The target was an RNase H type-1 domain-containing protein from Actinomycetota.

Target sequence: MSRQYVIEADGGSRGNPGPAAYGTVVRDANDGRIVAEAAGYLGETTNNVAEYNGLVTGLQIVARLDPEAHVEARLDSKLVVEQMSGRWKIKHPDMRQLALQARDAFPAHQVTYTWVPREQNKLADALVNESLDAIAVGSDGEIERLY

Starting antibody Fv: VH: DVQLQESGPSLVKPSQTLSLTCSVTGDSISDFEWSWIRKFPGNRLEYMGFVEDDDYKDYNPSLKSRISITRDTSKNQYYLDLNSVTTEDTATYYCANDYMGYWGQGTLVTVSA VL: DIVLTQSPATLSVTPGNSVSLSCRASQSVSDYLHWYQQKSHESPRLLIKYADELESGIPSRFSGSGSGTDFTLSINSVETEDFGMYFCQQDEDNPLTFGGGTKLEIK

The two are predicted to dock like this:
């Protein structure tokens, strides 16, 4: 039986542009249990680049867990949701490249994109800040937790 | 809901710079693309350019040498500067978010000596 | 630049009849084609996005169809409030461009 997963993805830049990180949470859709968490430092870049990286990483994680799964990707970025849904034209070249990476990471017909308010994306946001805080104290800012 | 309001002079002399402000209020402003469009006498609409929330910009090539679109996200304002205007720049100027279908009320700018 | 040609330039109709407005692109715009209404002394109002998606709050008598280069806006049973200008707009390629408009007027 193909499984269903929920991705909660986020990204942020302190300064925009500035030090940026992504965060992503992968849940089993049936019981809501977290099966993976990831975050990573992106160097100096923008909020939108960071948001897309959270999505790409989340899709890559699900591809390793079950490449035949269905995924609901939740983001608090209207831009990413609308662009990945094909509703908004992607005009920025960096976003275009990241959208291609997301489409290469997991079959497009198995993914749906849902916009959520910021208060419903707090775990992914916390991972972004955990990565940036780690960088600030000299750690590498890379986080991966499998459950 | 998002509301847009254009402001600026209604009369500009030839060779001067036309400067307009778009003030935006409402939900979720930071993720949007913000555009300037103008409507000439005779109902022709011309897309002038846009700025994205991460400051990526693109301009209509016909205006590229004399247009600037900028933003101040702390004020939720977007600006149009059009240099070296002529009487052919007389138009109603709109700010807009094309994806959500939000347009300001428009402001008529007349270029006249 | 992608040129959008709207026809007819003027369409006269008796309320209650149905009409179709044409927009043709000089090259493919896929489904990145949108329709706006503008009444006298008003800002443009988005009616249809992405060729066939009805915008929230727009009456169901409006519909859109087409893809690539040939697009149609249909109004079933035109009402008196529907008279005004109609523009198509593409955002497949920069610069974004508008059609010349169709004036819908009372016969």

All structures and changes in binding were computed by a predictive model, and none was measured.

The first variant carried L:Leu96Phe in CDR-L3 (H: and L: mark the antibody's heavy and light chains, each numbered sequentially; target residues have no prefix). The leucine only grazed Lys91, in a target loop. The mutation was predicted to improve binding, and the variant became the template. The phenylalanine packed against Lys91 and the antibody shifted: H:Ser35 and H:Tyr47 gained hydrogen bonds to Lys91 and H:Asp27 a salt bridge to Lys78, while L:Tyr32 left Lys89 and L:Tyr50 left Arg87. Fuller enclosure of Lys91 in this pose may explain the gain.

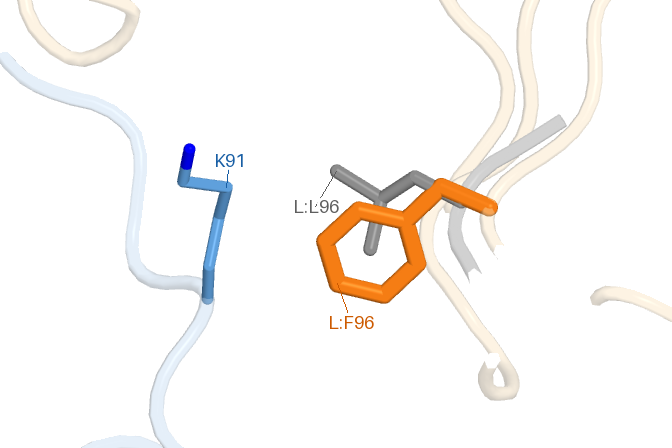
L:Leu96Phe beside Lys91, with the old binder laid onto the new pose, the old side chain gray, the new one orange and the target blue. Here and below, any dashes link polar atoms that lie close in one sampled model; only those that persist from model to model count as bonds in the text.

Next came H:Glu52Asp + H:Asp53Asn + H:Tyr99Asn. In CDR-H2, the glutamate lay against His92 and the aspartate had no lasting contact; in CDR-H3, the tyrosine rested on Leu79 and Trp88. Computed binding went up, and all three mutations were kept. H:Asp52 merely brushed Asn48 and His92, but H:Asn53 hydrogen-bonded to Asn48. H:Asn99 packed on Trp88 and hydrogen-bonded to Lys91 and the Lys89 backbone, while L:Asp91 gained a salt bridge to Lys89. Compact amides, which both donate and accept hydrogen bonds, plausibly suited these polar partners, although the mutations' shares were not separated here.

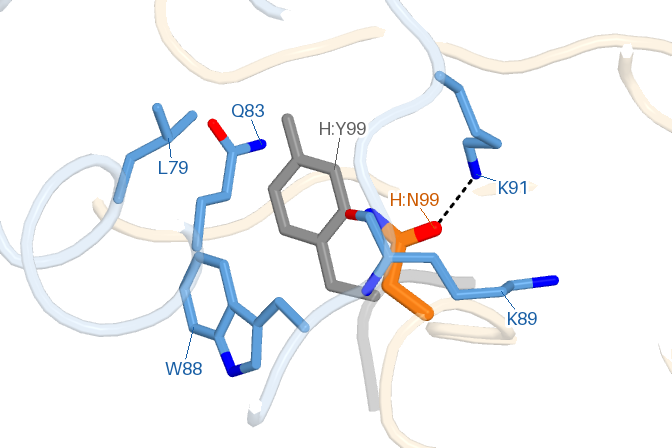
H:Tyr99Asn with target residues Leu79, Gln83, Trp88, Lys89 and Lys91.

H:Asp98Phe + L:Lys49Tyr + L:Phe96Leu replaced a CDR-H3 aspartate salt-bridged to Lys89 and Lys91, a framework lysine that touched Lys89 and hydrogen-bonded to the Gly86 backbone, and the ring against Lys91. The calculation disfavored the combination, so the template stood. Neither new aromatic residue held a contact, and the leucine scarcely reached Lys91. The pose moved, and the H:Asn99 bond to Lys91 and the H:Asp27 bridge to Lys78 disappeared. Removing a negative charge beside the target's lysines was a likely part of the cost.

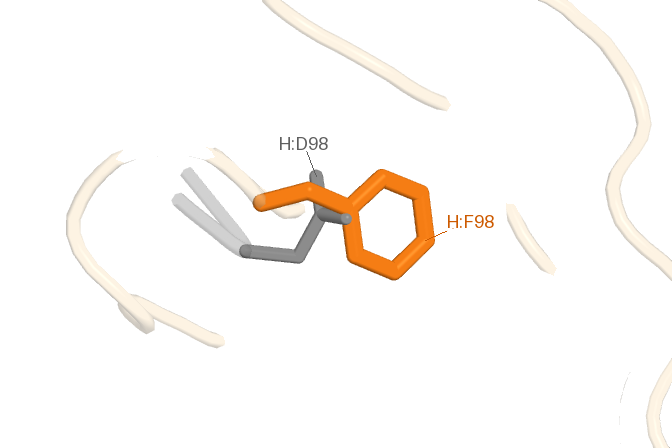
H:Asp98Phe, with the old binder laid onto the new pose and no target residue near enough to draw.

L:Pro95Val altered a CDR-L3 proline that had no stable contact with the target. Computed binding was essentially unchanged, and the template was retained. The valine made no contact either. Elsewhere, L:Glu92 gained a backbone hydrogen bond to Arg96 and L:Lys49 lost its bond to Gly86, changes that may have offset each other.

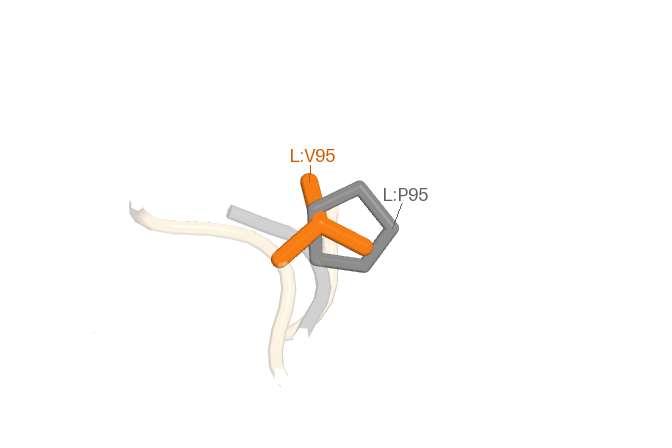
L:Pro95Val, with no target residue close enough to be shown.

H:Asn53Phe + H:Asp54Gly + H:Asn99Gly changed three polar residues. H:Asn53 hydrogen-bonded to Asn48, in a target helix; H:Asp54 bonded to Asn16, Thr46 and Asn48; and H:Asn99 engaged Trp88, Lys89 and Lys91. The result was a large predicted loss, and the variant was dropped. It could not be placed reliably on the target, so its contacts were unknown. None of the replacements offers side-chain hydrogen bonds, and glycine also loosens loops; either effect could have contributed.

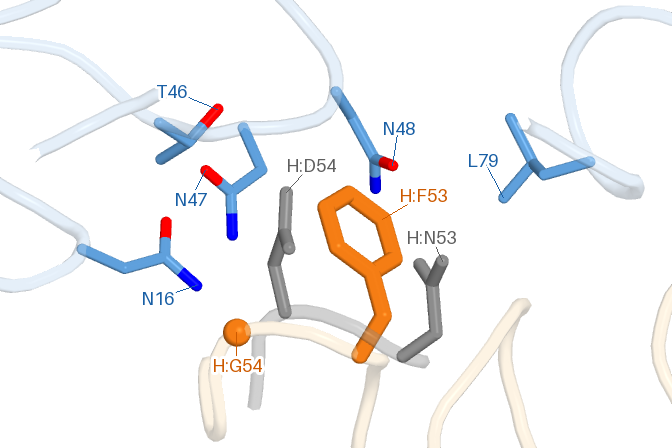
H:Asp54Gly and H:Asn53Phe laid onto the template's pose, near Asn16, Thr46, Asn47, Asn48 and Leu79.

In H:Phe32Tyr + L:Pro95Val + L:Phe96Pro, the outgoing CDR-H1 phenylalanine lay against Trp88, the proline had no partner, and the light-chain phenylalanine touched Lys91. This set was predicted to boost binding and became the template. H:Tyr32 preserved the packing on Trp88, while neither light-chain replacement held the target. H:Asn99 lost its bond to Lys91, H:Met100 its packing on Trp88, and L:Lys49 its packing on Lys89. The contacts did not explain the gain, though moving the proline may have reshaped CDR-L3. A ring at L:96 was evidently dispensable in this setting.

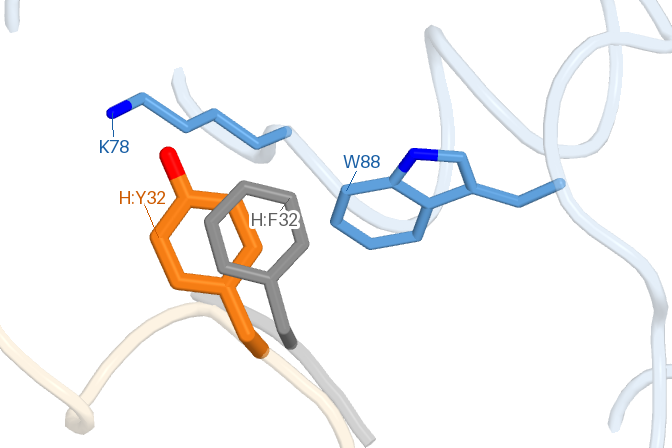
H:Phe32Tyr with target residues Lys78 and Trp88.

H:Phe50Gln exchanged a CDR-H2 ring that pressed against Lys91. Computed binding went down, and the phenylalanine stayed. The glutamine hardly touched the lysine, and the pose shifted. Despite new contacts, including a salt bridge from H:Asp31 to Arg118, H:Asp98 lost its bridge to Lys91 and H:Tyr32 came off Trp88. The ring probably supported the lysine's hydrocarbon stem in a way that a flexible polar side chain could not.

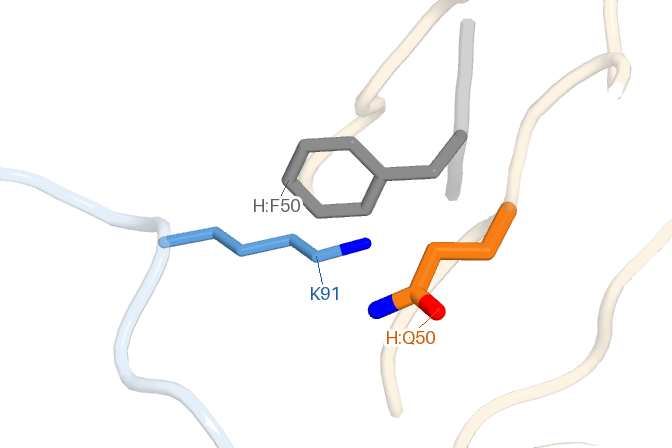
H:Phe50Gln beside target residue Lys91.

The next variant was H:Asn53Asp + H:Tyr56Asp + L:Asp93Gly. The asparagine hydrogen-bonded to Asn48, the CDR-H2 tyrosine leaned on His92, and the CDR-L3 aspartate skimmed Arg96. Together the mutations were predicted to impair binding severely, and none was adopted. No dependable pose emerged. Possible causes included the loss of aromatic packing and the crowding of more negative charge into an already acidic CDR-H2.

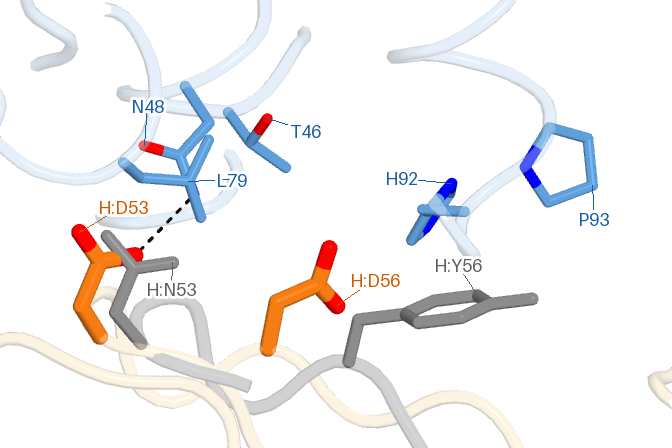
H:Asn53Asp and H:Tyr56Asp with Thr46, Asn48, Leu79, His92 and Pro93 of the target.

H:Asn53Glu changed only the asparagine bonded to Asn48. It was disfavored by the calculation and set aside. The glutamate lay against Asn48 and Leu79 without forming the hydrogen bond. Its longer, charged side chain cannot normally donate one, suggesting that this site preferred a short neutral amide.

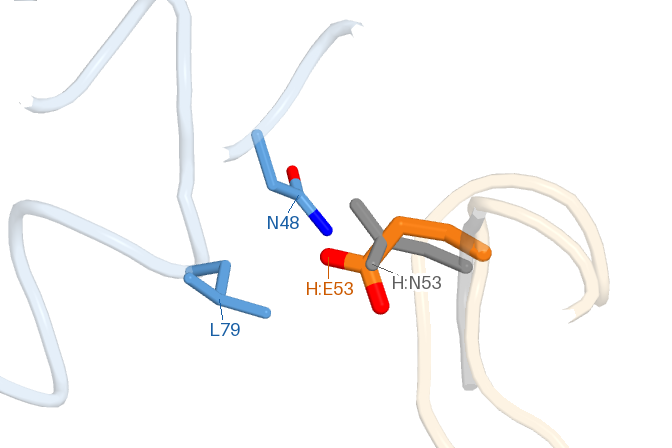
H:Asn53Glu near target residues Asn48 and Leu79.

H:Met100Ile replaced a CDR-H3 methionine that by now made only glancing contact with Trp88. A predicted gain followed, making this variant the template. The isoleucine had no persistent target contact, but H:Glu33 gained packing against Lys91 while H:Asp31 lost its packing on Lys78. The benefit was presumably indirect, perhaps because a β-branched side chain steadied the loop.

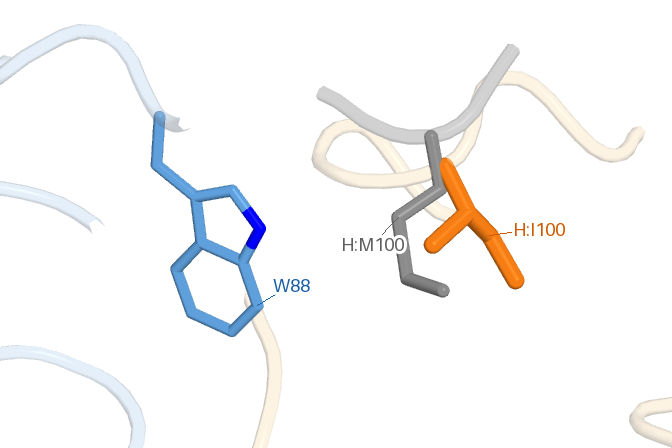
H:Met100Ile with target residue Trp88.

H:Tyr32Phe + H:Asp58Glu + H:Asn99Tyr involved a tyrosine now packed against Lys78 and Trp88, a CDR-H2 aspartate with no regular partner, and an asparagine resting on Trp88. The combination was predicted to diminish binding and was not kept. H:Phe32 retained Trp88 but lost Lys78, H:Glu58 grazed Lys91, and H:Tyr99 packed on Trp88 and hydrogen-bonded to the Lys89 backbone. The light chain also gained contacts with Arg87 and Lys91. Losing the Lys78 packing may have outweighed these additions.

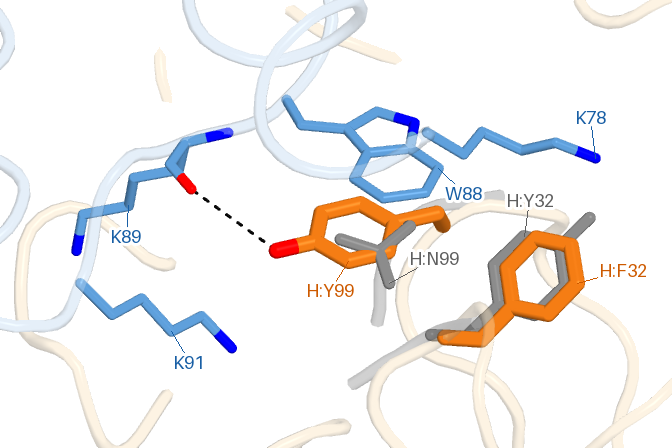
H:Tyr32Phe and H:Asn99Tyr with Lys78, Trp88, Lys89 and Lys91 of the target.

H:Asp27Ser removed a CDR-H1 charge that only just reached Lys78. Predicted binding stayed about level, and the template kept its aspartate. The serine made no lasting contact. The earlier salt bridge from this position had already lapsed, so there was probably little to lose.

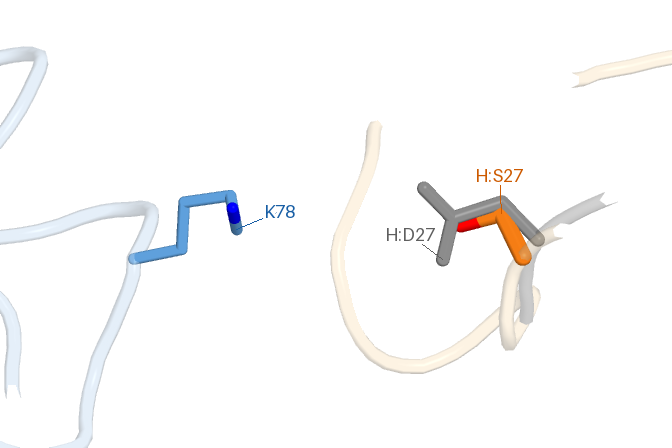
H:Asp27Ser with target residue Lys78.

H:Asp54Glu lengthened a side chain that packed on Asn48 and hydrogen-bonded to Asn16, Thr46, Asn48 and the backbone of Asn47 and Asn48. Computed binding fell, leaving the template as it was. The glutamate kept the same partners and added packing on Asn47, but H:Glu33 lost its packing on Lys91. Fitting an extra methylene into the same network may have strained the side chain or nudged the antibody.

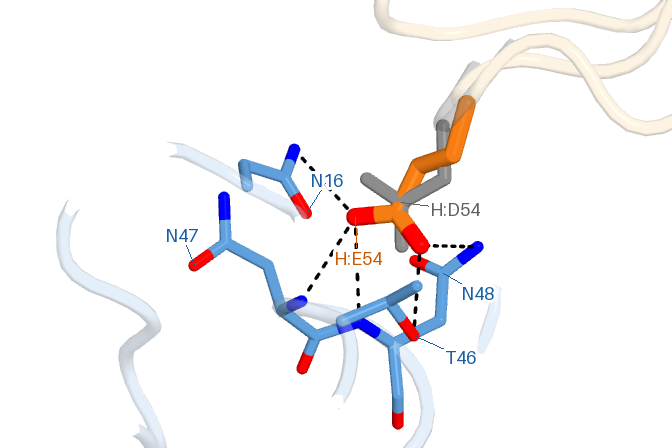
H:Asp54Glu among target residues Asn16, Thr46, Asn47 and Asn48.

H:Tyr32Phe + H:Asp54Glu + L:Asp93Ser changed that same hydrogen-bonding aspartate, along with the tyrosine on Lys78 and Trp88 and a light-chain aspartate that brushed Lys89. This variant gave a predicted loss and was discarded. The glutamate again preserved the network, the serine still brushed Lys89, and the phenylalanine touched only Trp88. H:Tyr56 gained Pro93, while H:Glu33 again lost its Lys91 packing. Because H:Asp54Glu was unfavorable alone, any cost of the other mutations remained uncertain.

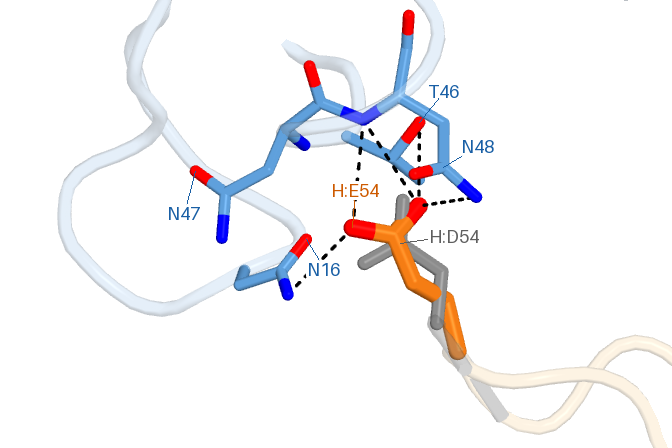
H:Asp54Glu in the combined variant, with Asn16, Thr46, Asn47 and Asn48.

H:Asn99Tyr, by itself, restored the starting residue in place of the asparagine against Trp88. It was predicted to impair binding, and the asparagine remained. The tyrosine also packed on Trp88, but H:Tyr32 lost its contact with Lys78, which H:Asp31 took up. The larger ring seemed to disturb neighboring packing without adding a partner, consistent with the earlier combinations that favored asparagine here.

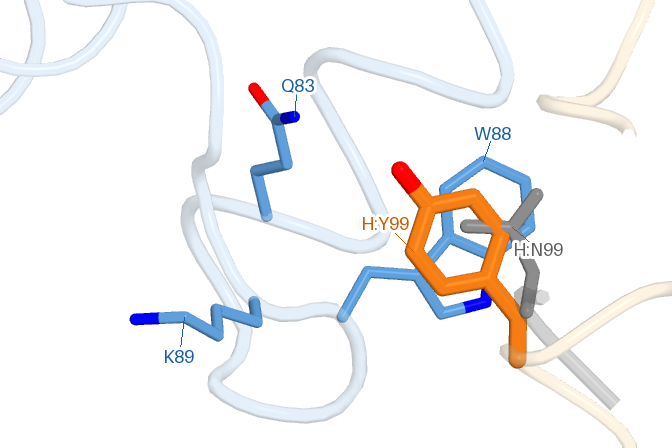
H:Asn99Tyr with target residues Gln83, Trp88 and Lys89.

The best design was therefore the template established by H:Met100Ile, with a confidently modelled interface and far better predicted binding than the start. Its net changes were H:Phe32Tyr + H:Glu52Asp + H:Asp53Asn + H:Tyr99Asn + H:Met100Ile + L:Pro95Val + L:Leu96Pro.

Final antibody Fv: VH: DVQLQESGPSLVKPSQTLSLTCSVTGDSISDYEWSWIRKFPGNRLEYMGFVDNDDYKDYNPSLKSRISITRDTSKNQYYLDLNSVTTEDTATYYCANDNIGYWGQGTLVTVSA VL: DIVLTQSPATLSVTPGNSVSLSCRASQSVSDYLHWYQQKSHESPRLLIKYADELESGIPSRFSGSGSGTDFTLSINSVETEDFGMYFCQQDEDNVPTFGGGTKLEIK

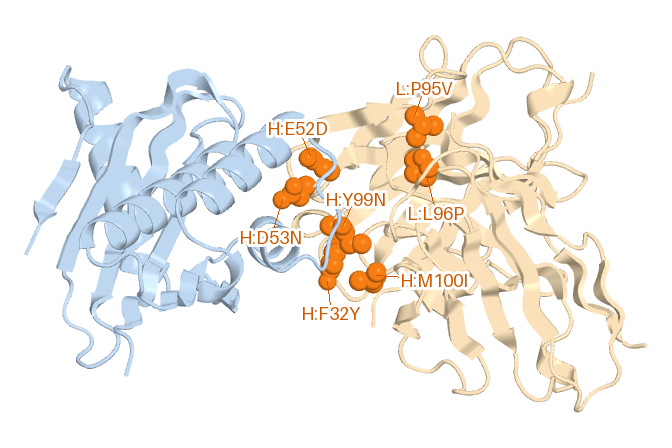
The whole final complex, with the target pale blue, the binder pale orange and the side chains that differ from the start as orange spheres.

Against this target, the predictions favored an interface carried mainly by the heavy chain. Lys91 was best met with both charge and nonpolar surface: carboxylates at H:33 and H:98, and an aromatic ring at H:50. The polar patch of Asn16, Thr46, Asn47 and Asn48 called for short hydrogen-bonding side chains, asparagine at H:53 and aspartate at H:54. Around Trp88, the preferred arrangement was a compact asparagine at H:99 and a tyrosine at H:32 that also reached Lys78, although that tyrosine was never tested alone. H:Tyr56 covered His92, and L:Asp91 made a backbone hydrogen bond to Lys89. Isoleucine was favored at H:100 without a direct contact, whereas H:27 and L:95 tolerated the substitutions tried.

The calculations argued against glutamate at H:53 or H:54, glutamine at H:50 and tyrosine at H:99, and against a combination that removed the H:98 charge. The largest predicted losses came from combinations that stripped hydrogen-bonding side chains from the heavy-chain loops or traded the amide and tyrosine of CDR-H2 for more acids.